The surface this binder covers runs from a sheet of strands, across a set of loops, to a short helix with exposed nonpolar side chains. It belongs to the probable chemoreceptor glutamine deamidase CheD from Gammaproteobacteria.

Target sequence: MRKPVGAAEVILAPGDVSFATQPTRLRTLLGSCVAITFWHPQRHIGGMCHFMLPARARHAQPLDGRYADEALEVLLRHARANGTRAEDYQVKLFGGGEMFPGQPPTLPMQDVARQNVRAALALAEHHHLKLIAQDLGSTGYRTIMFDLWNGNVWVRHKPMGILRDNA

Starting minibinder, 73 residues: MTKKYFKKFAKDDDGGYEYYGVTLYIDDDDDEDLEDIIEVNDKELLKLFPEYYGMSEKEYIKFYEKLLKEAKE

Backbone model:
């Protein structure tokens, strides 16, 4: 399906969760952070989050999309509010790139990318999500563009190192 | 139902350089809408997130140290 005339474009900042029921292009940039995409193949609705950390010690209201478990819950609530179930959605995962590779991590914050990747995969398994694709880990940042009218996710990945240094 | 995975190449609007992009899975009713190449301009997106790609390692550590402390509270 081609881009509809007048399709909306939404850019997600870190911690944002967006769910749309109209033709929308969702965009974000991911370093150590991870995006979860939800797409309903029949209704062409869905959403995306951009989480920064796996979880926090104490959950409070409102839910905070900076944390993977809470960001996923926001997406699940949107799915329920639209009369759908989590299993109706195709799910994809992106991000979790190491921004400063080359040294073993000595501090917890230096391992955030790997922690986020593990959290995304664990949540997908725990919730029995239909995970159909992933582009996680490695180094460097990713820009992504998620088109709700056809479910495509376009990924541009800029790894740290050889390819960037040789350009 | 057959799952398909694609790798596609994207090119910046200003003719910068070729990227490779991945369409990881497409499940729609119109295979003719699949494009092998699209033009993508990430300059505006990169301007919105300068702190992610512009941080020194020291700044990155400080940024996530603060986030981790907030998460423990």

Initially, the binder's first helix lies against target Ile11, Leu29, Thr143, Trp154 and Arg156, while its second helix meets target Met52, Leu53, Phe100 and Met109. Structures and binding effects alike come from computation, not measurement. Each trial applies mutations chosen by a script to the running best, and they carry forward only if the variant ranks better.

## Trial 1

Q: What does Tyr5Ile + Tyr19Phe + Leu24Met + Asp27Tyr do to the starting design?

A: It ranks about the same. Binder loop position 27 gives up its hydrogen bond to target Gln90, while the pose shifts and binder Met24 settles against target Trp154. Losses and gains may cancel.

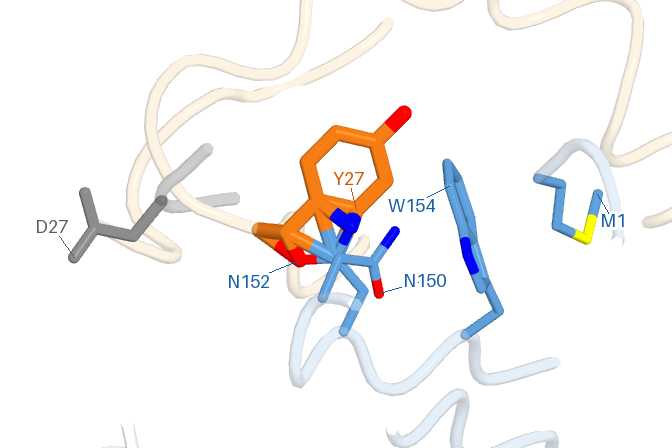
Asp27Tyr near target Met1, Asn150 and Asn152, with the old binder laid onto the new pose, the old side chain gray, the new one orange and target residues blue. Throughout, dashed lines are the polar contacts of just the one model drawn; only those that persist from model to model count as bonds in the text.

## Trial 2

Q: How do the lysines of Tyr19Lys + Glu57Lys fare?

A: Predicted binding is essentially unchanged. In a shifted pose, Lys19 on the binder's second strand reaches target Asn152 and Trp154. Lys57 on its second helix stays against target Phe100 and adds a hydrogen bond to target Gln103. New contacts alone do not guarantee a gain.

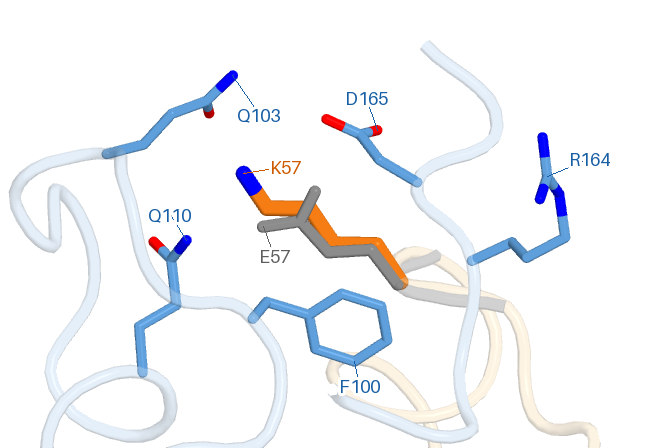
Glu57Lys with target Phe100, Gln103 and Gln110.

## Trial 3

Q: What follows from Glu57Gln + Glu65Ile + Leu68Ile, all in the second helix?

A: The variant ranks worse. Binder Glu65 and Leu68 ordinarily share target Met109, with Leu68 also reaching target Leu53 and Pro108. Isoleucine branches close to the backbone and may suit this helix less well, but the variant's placement is too uncertain to read new contacts.

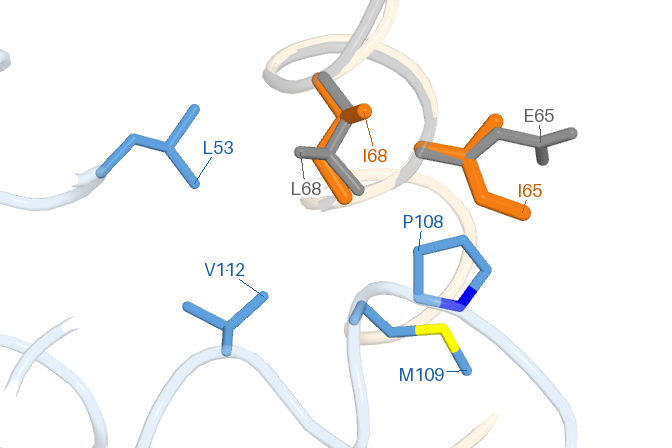
Leu68Ile + Glu65Ile with target Leu53, Pro108, Met109 and Val112.

## Trial 4

Q: Where does Asp28Asn + Leu45Ile rank?

A: About level with the running best. On the binder's first helix, Ile45 keeps target Ile11 and Leu29 and trades target Thr143 for Arg27, so this patch seems to accept either aliphatic shape. Binder Asn28 only grazes the target.

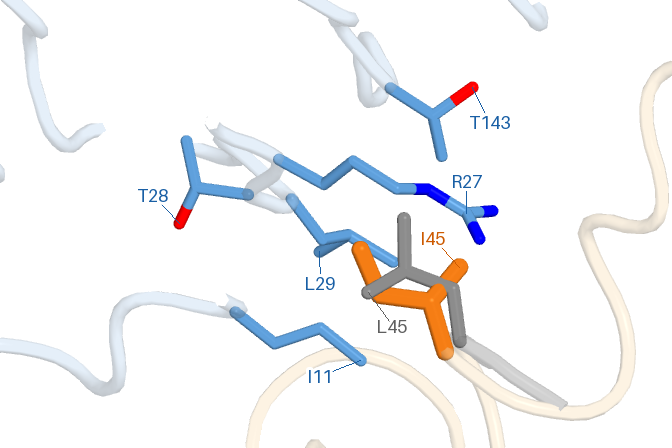
Leu45Ile with target Ile11, Arg27, Leu29 and Thr143.

## Trial 5

Q: What is the effect of Tyr25Glu + Tyr60Asp + Glu70Trp?

A: It is predicted to weaken binding greatly, and no reliable pose emerges. In the running best, binder Tyr60 hydrogen-bonds to target Ser32 and lies against target Met99 and Phe100, while binder Glu70 pairs with target Arg66. Putting a charge beside nonpolar residues and removing a salt bridge could both hurt.

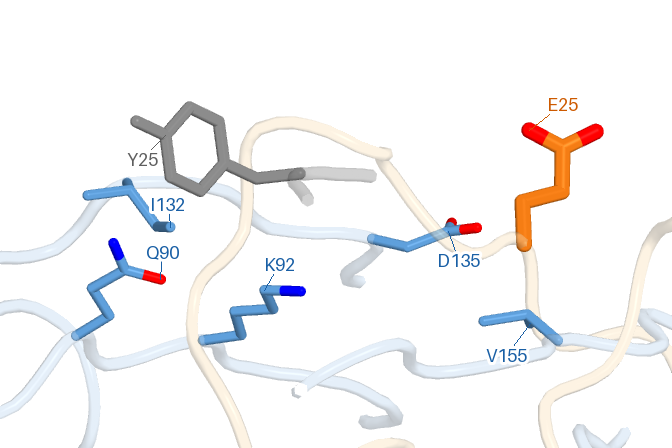
Tyr25Glu near target Gln90, Lys92 and Asp135, with the variant laid onto the earlier pose.

## Trial 6

Q: How does the design respond to Tyr5Arg + Tyr17Met + Met55Leu + Glu73Gln?

A: Its ranking hardly moves. Binder strand position 17 loses its hydrogen bond and packing with target Arg156, while the binder's terminal Gln73 gains a backbone hydrogen bond to target Arg58. Binder Tyr17 appears replaceable in this combination.

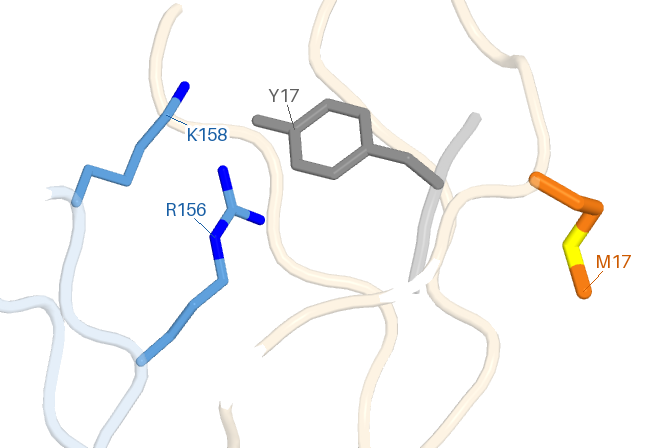
Tyr17Met with target Arg156 and Lys158.

## Trial 7

Q: What comes of Asp13Glu + Ile38Leu + Leu48Lys + Leu68Phe?

A: The set is predicted to improve binding and becomes the running best. Binder Phe68 keeps leucine's contacts with target Leu53, Pro108 and Met109 and extends to Val112 and Gln115, plausibly filling this largely nonpolar patch better. The pose also shifts, with binder Leu34 meeting target Trp154 as position 38 leaves it, so the ring cannot take sole credit.

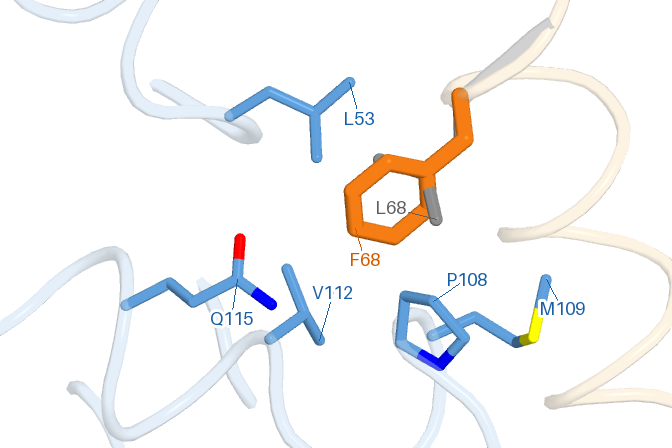
Leu68Phe with target Leu53, Pro108, Met109, Val112 and Gln115.

## Trial 8

Q: How does Leu24Ile + Tyr64Asp + Phe68Ile + Ala71Met compare?

A: It underperforms badly in silico and cannot be placed with confidence. The rings of binder Tyr64 and Phe68 normally cover target Leu53, Met109 and Val112, a job for which aspartate seems ill suited. Methionine might also crowd binder position 71, whose backbone bonds to that of target Ala57 in the running best.

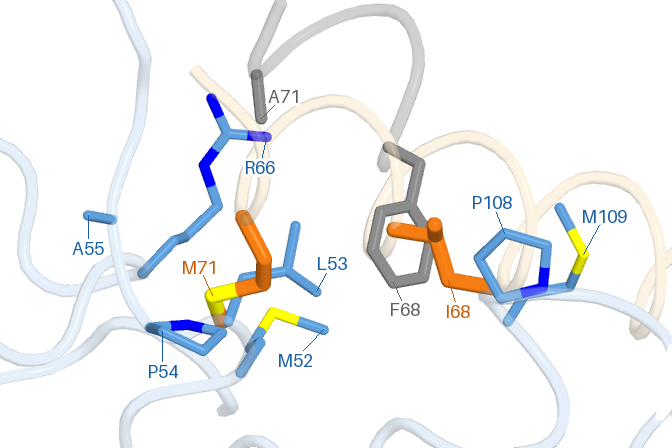
Ala71Met + Phe68Ile near target Leu53, Arg66 and Met109, with the variant laid onto the earlier pose.

## Trial 9

Q: What happens with Phe49Leu + Ser56Pro + Tyr64Lys?

A: These mutations are predicted to impair binding. Binder Lys64 hydrogen-bonds to target Ser32 and keeps Met109, but lets go of target Leu53 and Val112. In the loop between the binder's helices, Leu49 trades target Pro14 for Thr28. The new contacts probably do not repay the lost aromatic packing.

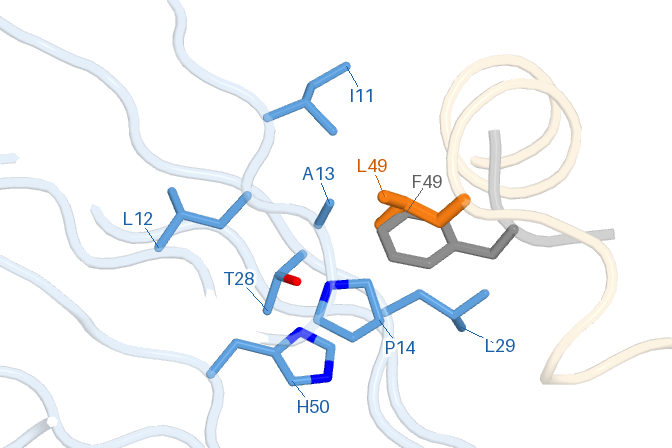
Phe49Leu with target Ile11, Ala13, Pro14, Thr28 and Leu29.

## Trial 10

Q: Where does Met55Glu + Ser56Glu + Leu67Val land?

A: It ranks far worse, with no dependable pose. Binder loop positions 55 and 56 only brush target Phe100 beforehand, and binder Leu67 rests on target Met52. Added charge near a ring, or a shorter side chain less suited to a helix, might explain the drop.

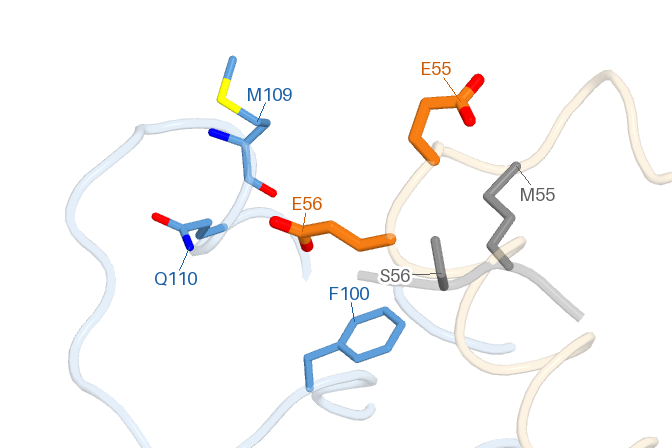
Ser56Glu + Met55Glu near target Phe100, Met109 and Gln110, with the variant laid onto the earlier pose.

## Trial 11

Q: What does Tyr19Lys + Asp42Glu do?

A: The pair ranks better, and both mutations carry forward. On the binder's first helix, Glu42 keeps the salt bridge to target Arg156 and moves its hydrogen bond from target Thr143 to Tyr141. Binder Lys19 has no lasting contact here, so glutamate's longer reach is the likelier cause, though it is not tested alone.

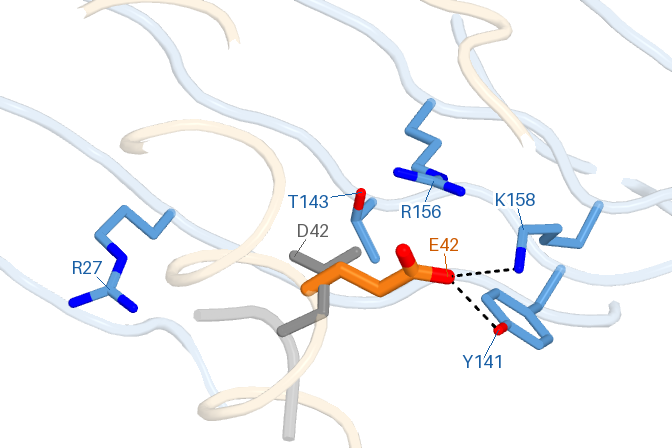
Asp42Glu with target Tyr141, Thr143, Arg156 and Lys158.

## Trial 12

Q: How does Ile26Asn + Asn41Leu + Glu57Leu fare?

A: It outperforms the running best in silico and replaces it. Binder position 41, in the first helix, exchanges a hydrogen bond to target Arg27 for packing against target Arg27 and Thr143. Binder Leu57 keeps target Phe100 and adds Gln103, while binder position 26 leaves target Trp154. Even polar side chains have carbon surfaces, which the leucines may usefully cover.

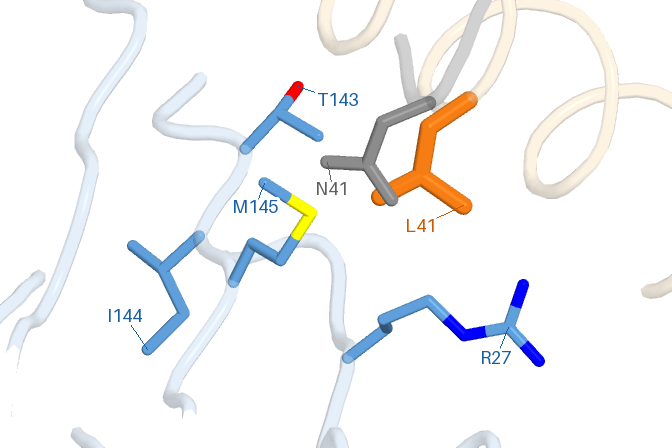
Asn41Leu with target Arg27, Thr143 and Met145.

## Trial 13

Q: What results from Asp28Phe + Leu34Phe + Tyr52Lys?

A: Binding is predicted to weaken sharply. Both new rings find partners: binder Phe28 meets target Trp39, and binder Phe34 adds target Met145 to Trp154. However, binder loop position 52 loses target Met52, and binder Gly54 loses its backbone hydrogen bond to target Tyr141. Disturbing this loop may outweigh the gains.

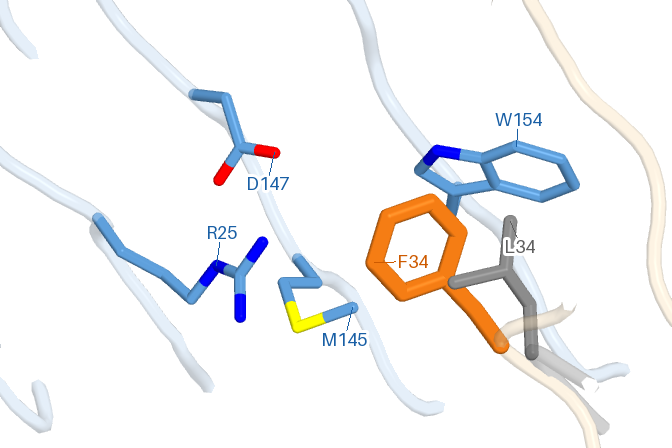
Leu34Phe with target Arg25, Met145 and Trp154.

## Trial 14

Q: How does the design take Lys48Trp + Leu57Ile + Phe68Val?

A: It ranks far worse, and its pose is uncertain. Valine probably cannot span target Leu53, Pro108, Met109 and Val112 as binder Phe68 does. This fits the isoleucine results at position 68, although other mutations accompany each case.

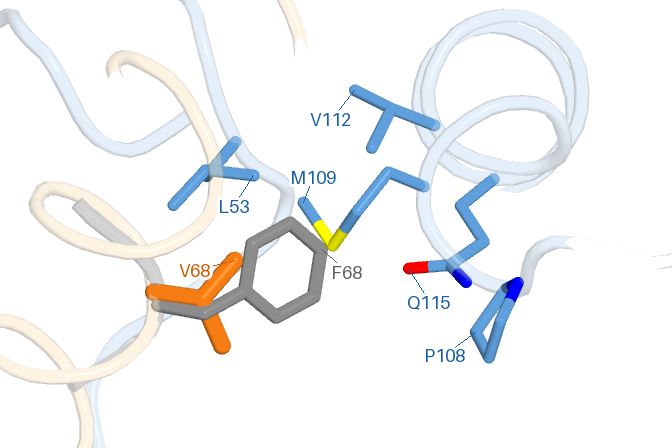
Phe68Val with target Leu53, Pro108, Met109 and Val112.

## Trial 15

Q: What is the outcome of Glu18Tyr + Asp31Leu + Leu34Ile?

A: The set is predicted to strengthen binding and is kept. In a shifted pose, previously unengaged binder positions join in: Tyr18 pairs its backbone with target Val155 and leans on target His157, while Leu31 meets target Trp154. Binder Ile34 retains target Trp154 and adds Met145. Strand pairing and nonpolar cover may both contribute.

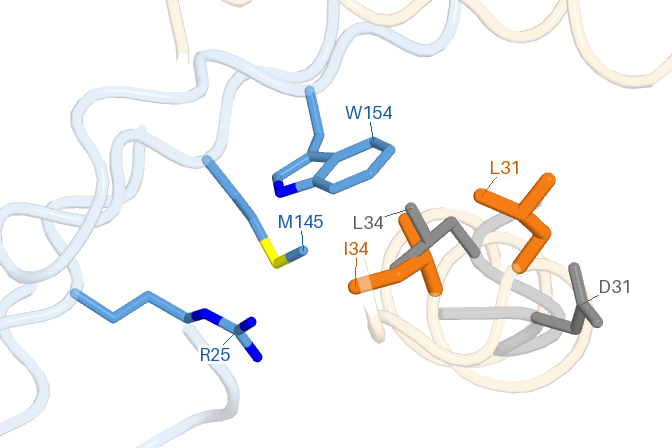
Leu34Ile + Asp31Leu with target Arg25, Met145 and Trp154.

## Trial 16

Q: Where does Tyr17Phe + Leu57Lys rank?

A: Worse than the running best. Without its hydroxyl, binder residue 17 loses the hydrogen bond to target Arg156, and their packing goes too. Binder Lys57 keeps target Phe100 but not Gln103. Both positions accept changes in earlier trials, so the cost may depend on the newer pose, which shifts here.

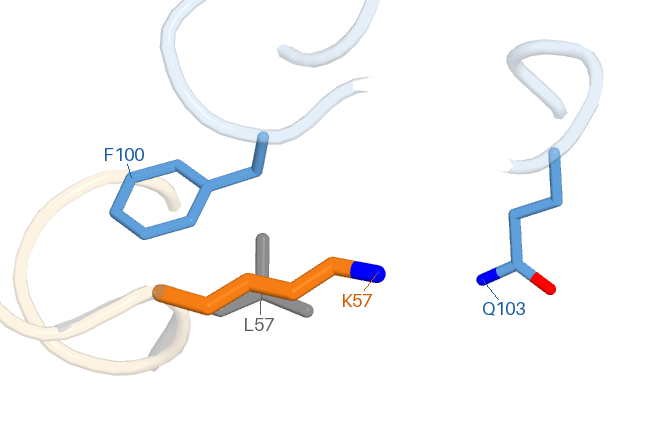
Leu57Lys with target Phe100 and Gln103.

## Trial 17

Q: What follows from Lys4Tyr + Phe63Leu?

A: The variant underperforms in silico. Binder position 4 has no stable contact either way, whereas position 63 on the second helix loses target Met52, perhaps because leucine lacks the ring's reach. The pose also shifts, separating binder Phe9 from target Trp154.

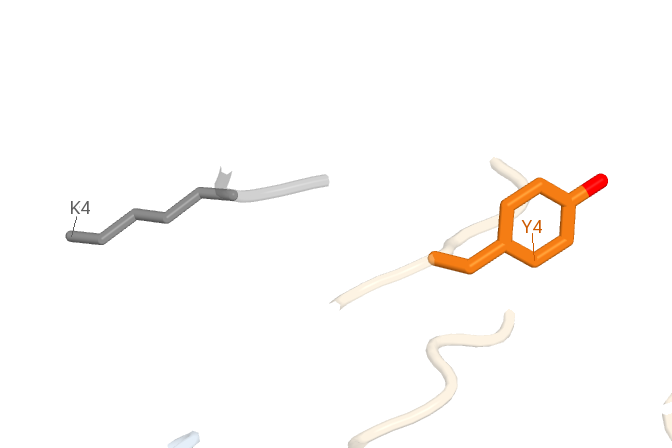
Lys4Tyr, with the old binder laid onto the new pose and no target residue near enough to draw.

## Trial 18

Q: What happens with Thr2Ile + Tyr17Phe + Val22Asp?

A: The combination is predicted to impair binding. Binder Phe17 again loses hold of target Arg156, as does binder Asp12, its salt-bridge partner. Binder loop positions 2 and 22 make little or no contact before or after, so their contacts explain little and the missing hydroxyl is a reasonable suspect.

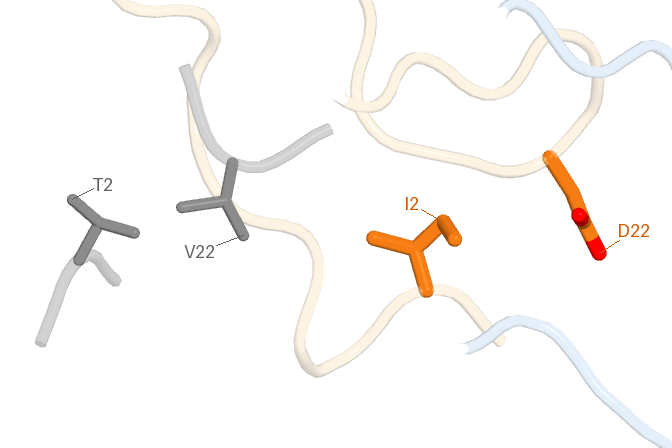
Val22Asp + Thr2Ile, with the old binder laid onto the new pose and no target residue near enough to draw.

## Trial 19

Q: How does Tyr17Phe + Asp30Glu + Leu45Ala compare?

A: It ranks far worse. Binder Phe17 lies against target Trp154 and Arg156 without the hydrogen bond, and binder position 30 stays unengaged. Binder Ala45 keeps target Leu29 but loses Ile11 and Thr28. Since isoleucine is tolerated there, lost bulk plausibly deepens the drop.

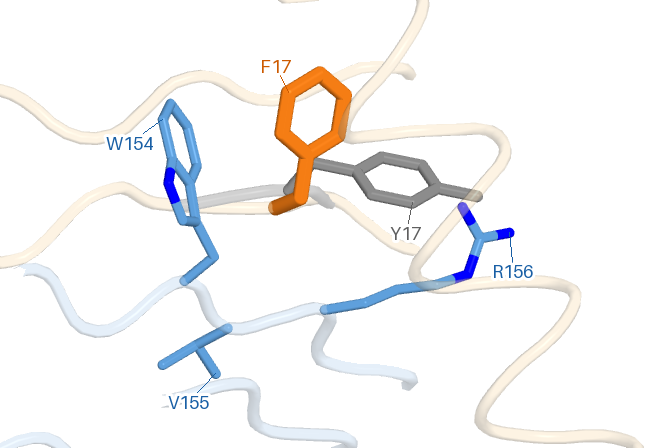
Tyr17Phe with target Trp154, Val155 and Arg156.

## The overall best

The design from trial 15 is the overall best. It carries the mutations of trials 7, 11, 12 and 15, ranks far better than the start, and has a confidently predicted interface.

Final sequence: MTKKYFKKFAKDEDGGYYKYGVTLYNDDDDLEDIEDILEVLEKELLKKFPEYYGMSLKEYIKFYEKLFKEAKE

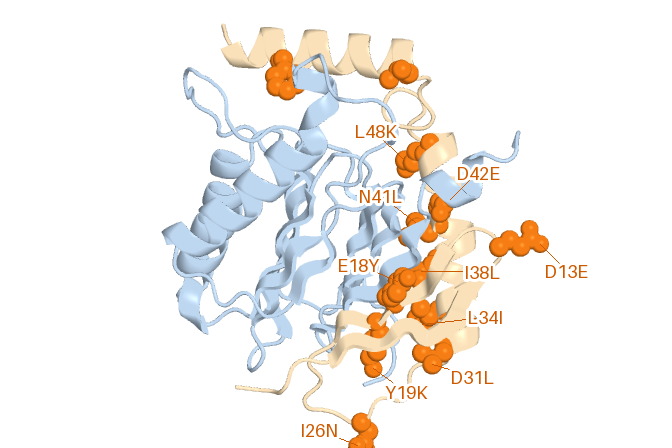
The whole final complex, with the target pale blue, the binder pale orange and side chains that differ from the start as orange spheres.

## What this target wants

The predictions favor aromatic side chains along the binder's second helix: Tyr60 against target Ser32, Met99 and Phe100, Phe63 against target Met52, and Tyr64 and Phe68 over target Leu53, Met109 and Val112. Binder Leu57 and Leu67 extend that face.

On the first helix they favor sizeable aliphatic residues at binder positions 31, 34, 38, 41 and 45, covering the target from Trp154 and Met145 to Ile11 and Leu29. Binder Glu42 supplies a negative charge for target Arg156 and Lys158. The preferred design also keeps rings at binder loop positions 49 and 52, pairs its second strand with the target's around Val155, and hydrogen-bonds binder Tyr17 to target Arg156.

The predictions disfavor charges in place of binder Tyr52, Tyr60 or Tyr64, isoleucine or valine at 68, smaller side chains at 45, 49, 63 or 67, and phenylalanine at 17. Because every trial combines mutations, these preferences are inferences, firmest where different combinations point the same way.